# Side chain by side chain: a minibinder for 7-cyano-7-deazaguanine synthase

The starting design is an 85-residue helical minibinder, modelled with its first two helices against 7-cyano-7-deazaguanine synthase from Hahella chejuensis.

Target sequence: MNQSDTSLIPNRAVAIFSGGMDSFTLLNELVQEGKEVFALSFNYGQRHSKELECARQVCESLNIAHKIIDITAINSLLAGSSLTDDIQVPEGHYEEENMKSTVVPNRNMILLSLAIGYAVSLKAEAVYYGAHGGDHAIYPDCRPAFVEIMSEASKLANYEPVEVRAPYLYETKIEILRRGLALGLDYGQTWTCYNGREKACGKCGSCVERLEAFDKNDATDPLAYESVCTG

Starting binder: MFDFDRLFDDNDDSSDYARELLEGLRDILREYEESYRGEGPDSARTRLLRRDLLDYFAYVGRYLDRDGTDNDRDQFERIFRRFMQ

The two are predicted to dock like this:
Amino acid sequence: MNQSDTSLIPNRAVAIFSGGMDSFTLLNELVQEGKEVFALSFNYGQRHSKELECARQVCESLNIAHKIIDITAINSLLAGSSLTDDIQVPEGHYEEENMKSTVVPNRNMILLSLAIGYAVSLKAEAVYYGAHGGDHAIYPDCRPAFVEIMSEASKLANYEPVEVRAPYLYETKIEILRRGLALGLDYGQTWTCYNGREKACGKCGSCVERLEAFDKNDATDPLAYESVCTG
Amino acid sequence: MFDFDRLFDDNDDSSDYARELLEGLRDILREYEESYRGEGPDSARTRLLRRDLLDYFAYVGRYLDRDGTDNDRDQFERIFRRFMQ
Repeated sequence: MNQSDTSLIPNRAVAIFSGGMDSFTLLNELVQEGKEVFALSFNYGQRHSKELECARQVCESLNIAHKIIDITAINSLLAGSSLTDDIQVPEGHYEEENMKSTVVPNRNMILLSLAIGYAVSLKAEAVYYGAHGGDHAIYPDCRPAFVEIMSEASKLANYEPVEVRAPYLYETKIEILRRGLALGLDYGQTWTCYNGREKACGKCGSCVERLEAFDKNDATDPLAYESVCTG
Repeated sequence: MFDFDRLFDDNDDSSDYARELLEGLRDILREYEESYRGEGPDSARTRLLRRDLLDYFAYVGRYLDRDGTDNDRDQFERIFRRFMQ
């Protein structure tokens, strides 16, 4: 009996890759560890294409297999999210009540389910995503218990046990950026601003968090900004 | 029931990130209180939220020990003591 036909391929992995800072750091760290990485990005009707354009360019430069999957057809099920609706992008920090309007209902559960299916087709051992410490209090699908249960569900749902892994669950954005800076990564290849203009706005929650992470690392963000809000 | 919200102060000397972490703690504690009230302390949901809370307390505590203000650490300690009761 040929076991290779039913066995997972060691070190082969799917990485959910949005084009933002954290998934960029994750993708590069997986490659640096010697993993055979298949990057997976999703078009869910984002207000702009900047992150996906960054993701494509990064994967081309790293010579990584990359798929962008259109899932906009499901948006009628997800109505009410500011990330999928035409709602004003909130300014300031993520501590305001309007930050919860940017939560897409169970988005990571949906995306992980699709990524697991892809991993099964590749005989990959794992799916990775960039959930981190700063996300989990706001996003239930970024918490340690969720990752554990999702991984167990994946193992039970498939003849070959595909794991779900989130290496940054206990890391701050500051620590994640520090890892990438130590690797010499160029974060000008990433986009995190909610607005899709030529320059990042410098005022939205993502921009503020990003700029703080660079400041705490005594580093300068290579991205061009319209304005800088520190506060 | 619980009254964790009353233990959170608006500290003027907190960094933006410390403030974000403490507000996140406030939010997940509210979820825990709601689960506890609605399903009891022994439900799977309440127990899993408690585990995630313990992990998050450790995460916030580690950050505040390094980069928090005295007010941040005092606030954190009061909240943690109440949670552990």

On binder helix 1, Tyr17 rests against target Thr172 and Ile174, and Glu31 pairs with target Arg143. Helix 2 supplies most of the interface, running from target Ala145 and Glu148 past Tyr170 to Glu175.

All structures and binding effects here are computed predictions rather than measurements. Each variant is compared with the parent, the best design so far, and its mutations carry forward only if it replaces that parent.

## 1. Asp16→Gln/Tyr17→Val/Asp27→Gln/Arg51→His

Binder Tyr17 touches target Thr172 and Ile174, and Arg51 pairs with target Glu148; neither aspartate has a steady partner. Together, the mutations greatly weaken predicted binding. No reliable pose emerges, so lost aromatic packing and a lost salt bridge are only suspects.

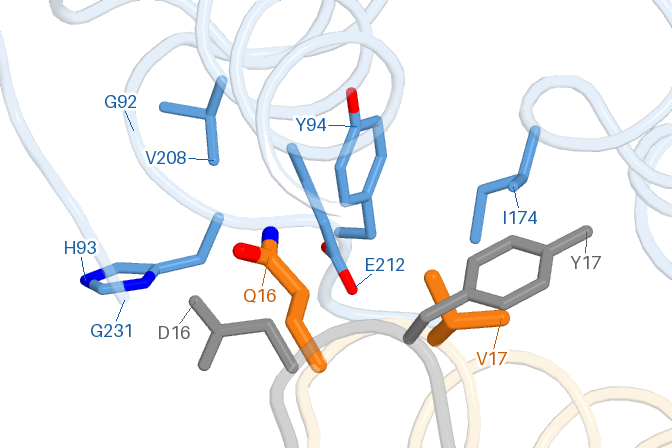
Asp16→Gln/Tyr17→Val near target His93, Ile174 and Glu212, with old side chains gray, new ones orange and target residues blue. Throughout, dashed lines are the polar contacts of just the one model drawn; a bond that most other predictions lack is treated as absent in the text.

## 2. Glu20→Gln/Asp52→Phe

Binder Glu20 has no lasting contact, while Asp52 lies against target Arg143 and hydrogen-bonds to the Ala145 backbone. This variant is expected to bind far worse, and its placement is uncertain. Phenylalanine cannot make that hydrogen bond, which may contribute.

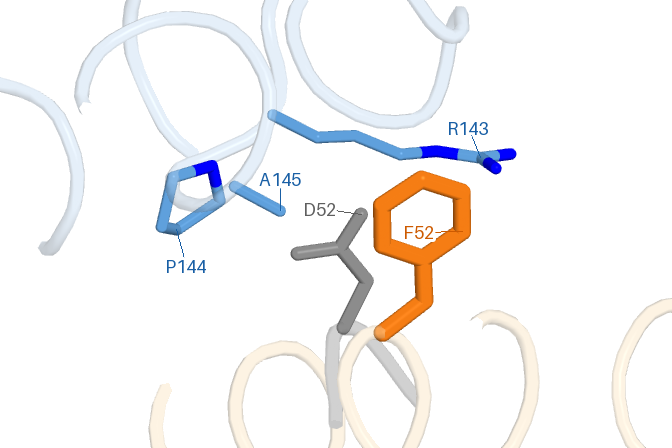
Asp52→Phe beside target Arg143, Pro144 and Ala145.

## 3. Asp16→Ser

Asp16, in the binder loop before helix 1, has no regular target partner. With serine, the target is predicted to be engaged better, making this the new parent. Ser16 grazes target His93 and Glu212, while binder Ile28 and Asp55 gain contacts with target Ala137 and Pro144, respectively. Removing a negative charge near Glu212 may help.

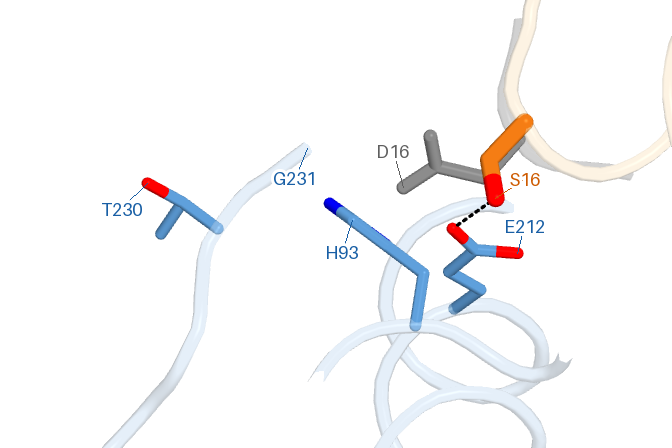
Asp16→Ser with target His93 and Glu212.

## 4. Tyr17→Val/Glu31→Trp/Leu48→Phe/Asp52→Met

Binder Tyr17 now only skims the target around Ile174. Glu31 pairs with target Arg143, Leu48 covers target Ala145 and Ile149, and Asp52 bonds to the Ala145 backbone. The computed effect is strongly unfavorable, with no dependable pose. Trading two polar interactions for bulk is a likely cost, though no mutation can be singled out.

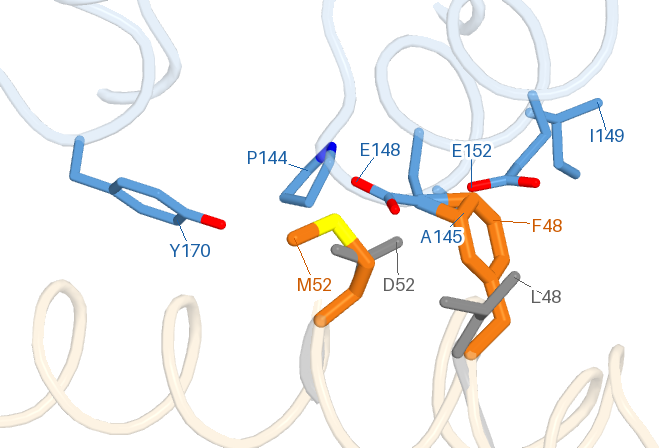
Leu48→Phe/Asp52→Met near target Pro144, Ala145 and Ile149, with the old binder overlaid on the new pose.

## 5. Glu20→Phe

In this parent, Glu20 on helix 1 touches target Tyr94 and sits near the similarly charged Glu209. Phenylalanine leaves predicted binding about unchanged, so the parent stays. The ring meets target His93, Tyr94, Gly134 and Ile138, but binder Tyr59 loses target Tyr170, perhaps offsetting the gain.

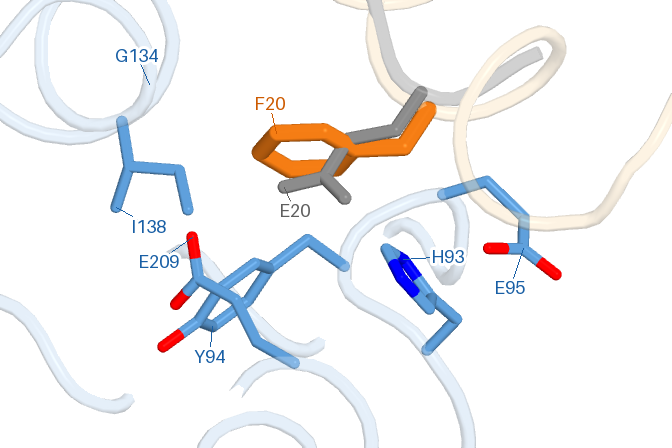
Glu20→Phe among target His93, Tyr94, Ile138 and Glu209.

## 6. Glu23→Arg/Ile28→Phe

On binder helix 1, Glu23 has no steady contact and Ile28 touches target Ala137. The variant is expected to bind better and becomes the parent. Arg23 reaches target Tyr94, and Phe28 spans target Ala137 and Arg143. Either the larger ring or the charge reversal near an acidic target stretch could be responsible.

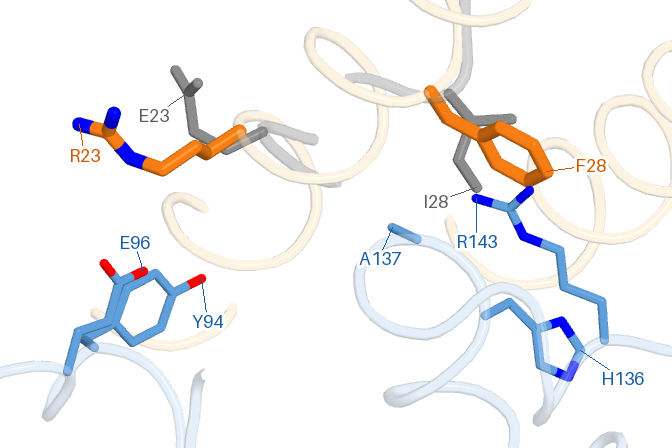
Glu23→Arg/Ile28→Phe with target Tyr94, Glu96, Ala137 and Arg143.

## 7. Ser16→Glu/Gly24→Arg/Phe28→Ile/Glu31→Asp

Binder Ser16 and Gly24 brush target Glu212 and Ala137, respectively; Phe28 and Glu31 both meet target Arg143. Modelled engagement is far worse than the parent's, and no pose is trustworthy. Possible causes include repulsion at 16, crowding at 24 and shorter reach at 28 and 31.

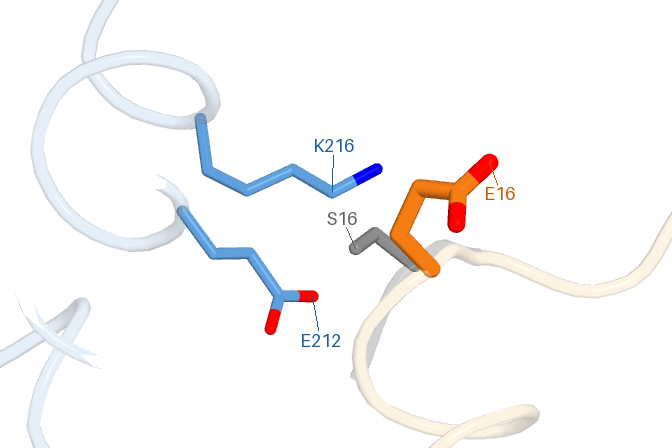
Ser16→Glu near target Glu212 and Lys216, with the old binder overlaid on the new pose.

## 8. Glu20→His/Arg66→Glu

Binder Glu20 now hydrogen-bonds with target His93 and Tyr94, while Arg66 on helix 2 pairs with target Glu175. The predicted effect is roughly neutral, and neither mutation is kept. The binder shifts, His20 bonds with target Glu96 and Asp135, and Glu66 finds no partner. The new bonds may balance the lost salt bridge.

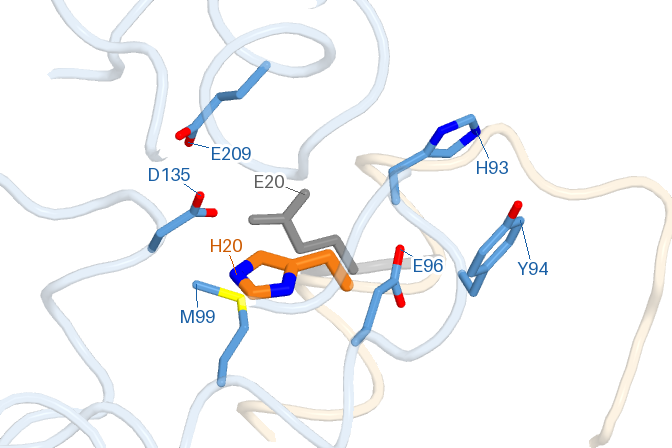
Glu20→His with target His93, Glu96, Met99 and Asp135.

## 9. Tyr59→Lys

Tyr59 on binder helix 2 lies against target Gly133, Gly134 and Thr172, bonding to the Gly134 backbone. Lysine weakens predicted binding. It forms a salt bridge with target Asp135, but the pose moves: binder Tyr56 loses target His136 and Ala137, and Arg66 loses target Glu175. The new charge pair apparently fails to repay that disruption.

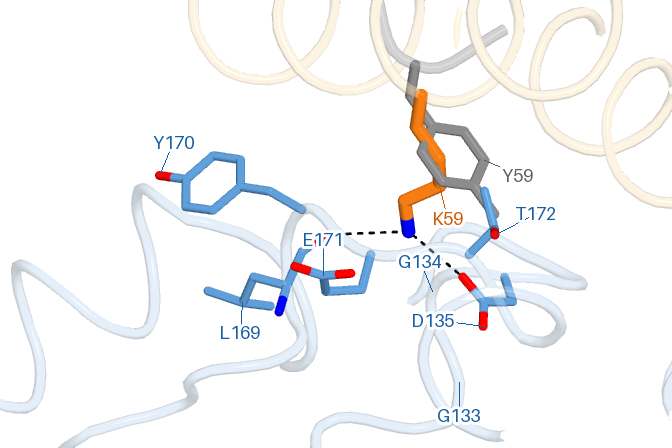
Tyr59→Lys among target Gly134, Asp135, Leu169 and Thr172.

## 10. Tyr59→Ile

The same tyrosine, with its bond to target Gly134, gives way to a branched hydrocarbon. This variant is expected to bind better and takes over as parent. Ile59 sits against target Gly133 and Tyr170, and binder Tyr17 regains target Thr172 and Ile174. Compact nonpolar packing seems to suit this spot better than the longer, polar-tipped tyrosine or lysine.

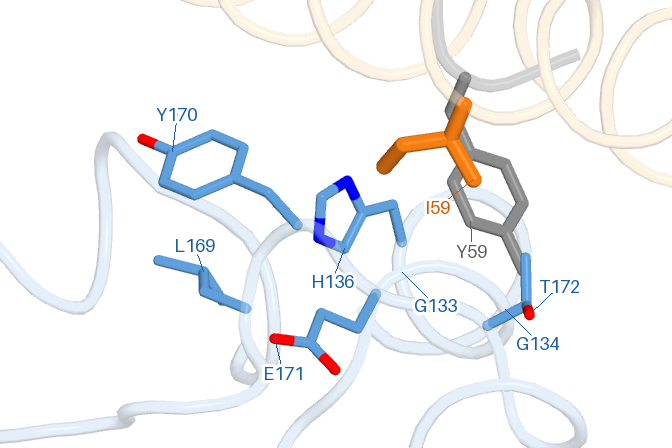
Tyr59→Ile among target Gly133, Gly134 and Tyr170.

## 11. Glu20→His/Ala44→Leu

Binder Glu20 sits near target Glu209, while Ala44 on helix 2 has no stable contact. The target is predicted to be engaged about as well as by the parent, which stays. His20 bonds to target Tyr94 and the Gly134 backbone; Leu44 remains unengaged. The contacts do not explain why the added bonds bring no gain.

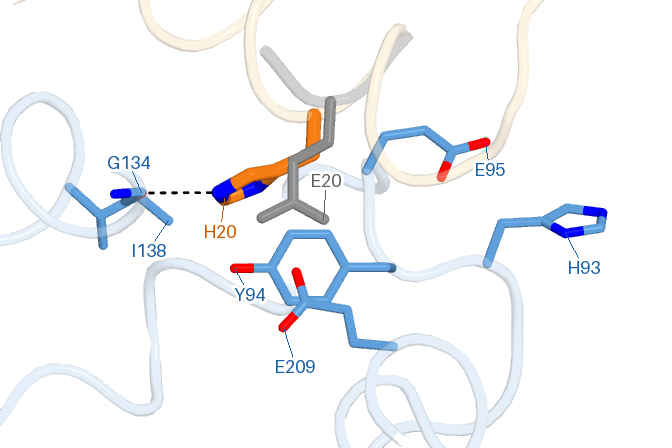
Glu20→His with target Tyr94, Gly134 and Ile138.

## 12. Asp27→Ala/Arg66→Asp/Asp67→Tyr/Gln75→Arg

Binder Arg66 now lies near the positive target Arg178, and Asp67 grazes target Lys216; Asp27 and Gln75 lack steady partners. The computed effect is about neutral, so the parent stands. Tyr67 bonds to Arg178 and leans on Lys216, Ala27 brushes target Glu96, and Asp66 and Arg75 hold no contact. Gains and costs may be cancelling.

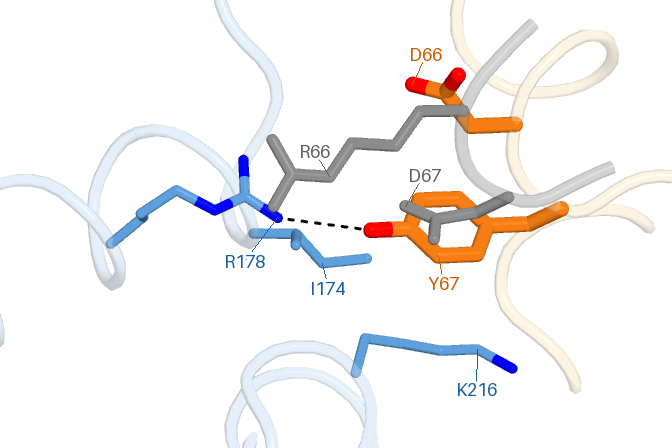
Arg66→Asp/Asp67→Tyr near target Ile174, Arg178 and Lys216.

## 13. Ser15→Asp/Glu20→Phe/Arg66→Glu/Asp67→Phe

Binder Ser15 hydrogen-bonds to target Glu212, Glu20 and Arg66 face like charges at target Glu209 and Arg178, and Asp67 skims target Lys216. The combination slightly strengthens predicted binding and becomes the parent.

Asp15 grazes target Val208, Phe20 meets target His93 and Ile138, Glu66 pairs with Arg178, and Phe67 covers target Ile174 and Lys216. Less repulsion and more packing plausibly help, but credit cannot be divided: Phe20 and Glu66 each appeared earlier in neutral variants.

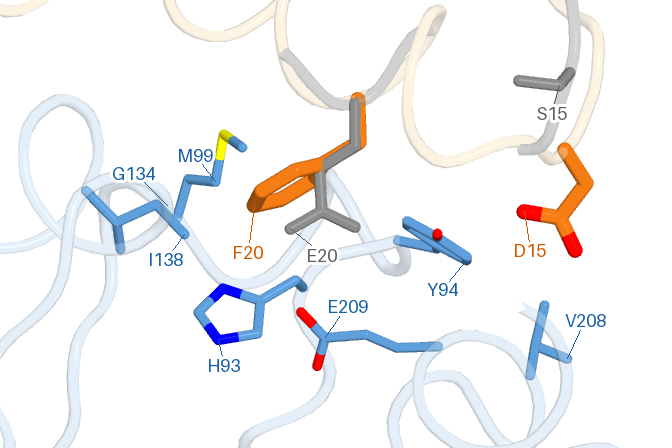
Ser15→Asp/Glu20→Phe with target His93, Ile138, Val208 and Glu209.

## 14. Arg6→Glu/Asp27→Leu

Arg6, in the binder's opening loop, has no regular partner, and Asp27 just reaches target Met99. The variant is expected to bind about the same and is set aside. Leu27 touches target Glu96 and Glu6 stays free. New contacts from binder Phe4 and Phe8 may be offset by lost packing at target His136, Arg143 and Pro144.

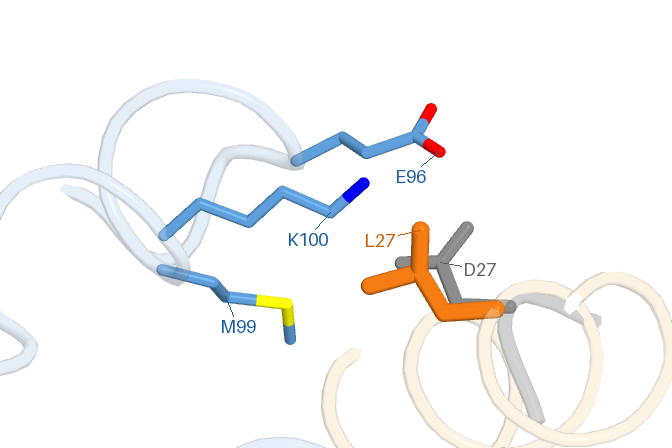
Asp27→Leu beside target Glu96, Met99 and Lys100.

## 15. Asp15→Ala

Binder Asp15 makes only glancing contact with target Val208. With alanine, modelled engagement roughly matches the parent's, so aspartate stays. Ala15 has no steady contact, suggesting that this loop side chain contributes little here.

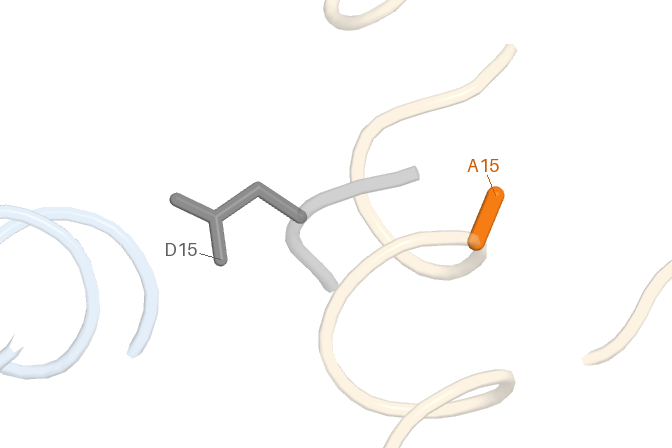
Asp15→Ala, with the old binder overlaid on the new pose and no target residue near enough to draw.

## 16. Asp52→Met

Binder Asp52 lies against target Arg143, Pro144 and Ala145 and bonds to the Ala145 backbone. The predicted effect is unfavorable. Methionine touches the same residues but loses the hydrogen bond, and binder Phe28, Leu48 and Asp55 lose packing. Aspartate probably anchors this region by accepting a bond from a backbone NH, consistent with the poor predictions for variants 2 and 4.

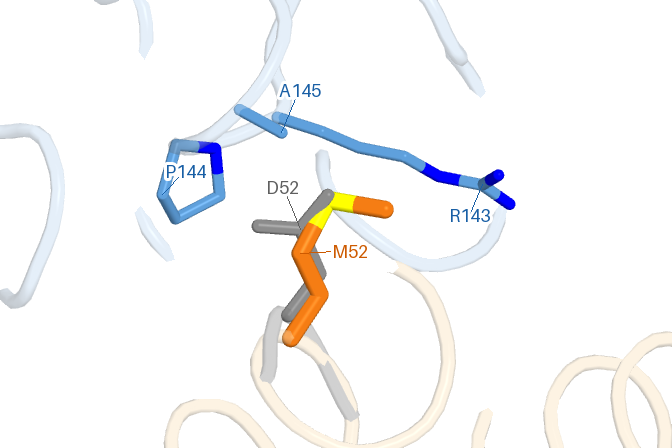
Asp52→Met against target Arg143, Pro144 and Ala145.

## What this target wants from a binder

The best design is variant 13, predicted to bind far better than the start, with a confidently modelled interface. It carries Ser15→Asp/Asp16→Ser/Glu20→Phe/Glu23→Arg/Ile28→Phe/Tyr59→Ile/Arg66→Glu/Asp67→Phe.

Final binder: MFDFDRLFDDNDDSDSYARFLLRGLRDFLREYEESYRGEGPDSARTRLLRRDLLDYFAIVGRYLDEFGTDNDRDQFERIFRRFMQ

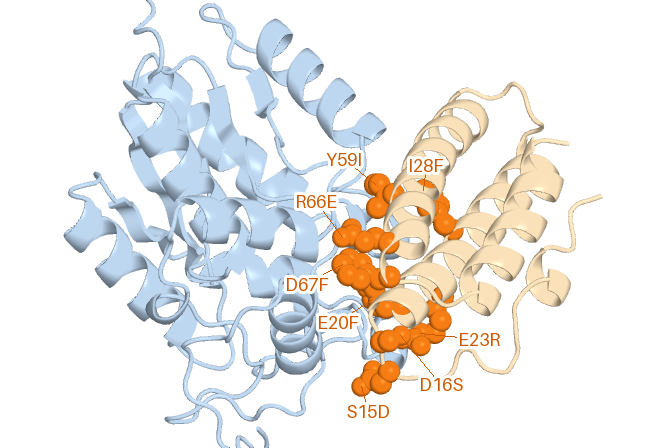
The final complex, with the target pale blue, the binder pale orange and side chains that differ from the start as orange spheres.

The clearest preferences come from single mutations. The predictions favor aspartate at binder position 52, against the target Ala145 backbone; compact, nonpolar isoleucine at 59, against target Gly133 and Tyr170; and small, uncharged serine at 16, near target Glu212.

With less direct evidence, they favor aromatic packing: binder Tyr17 and Tyr63 on target Thr172, Phe28 and Tyr56 on target His136 and Ala137, and Phe67 on target Ile174 and Lys216. Complementary charges complete the interface, with binder Glu31, Arg51, Arg62 and Glu66 pairing with target Arg143, Glu148, Glu175 and Arg178, respectively. Binder positions 15, 20 and 27 appear tolerant.

The predictions disfavor hydrophobic replacements for Asp52, lysine at 59, and changing several established packing and salt-bridge residues at once. Extra contacts at the edges seem worth little when those around target His136 to Ala145 loosen in exchange.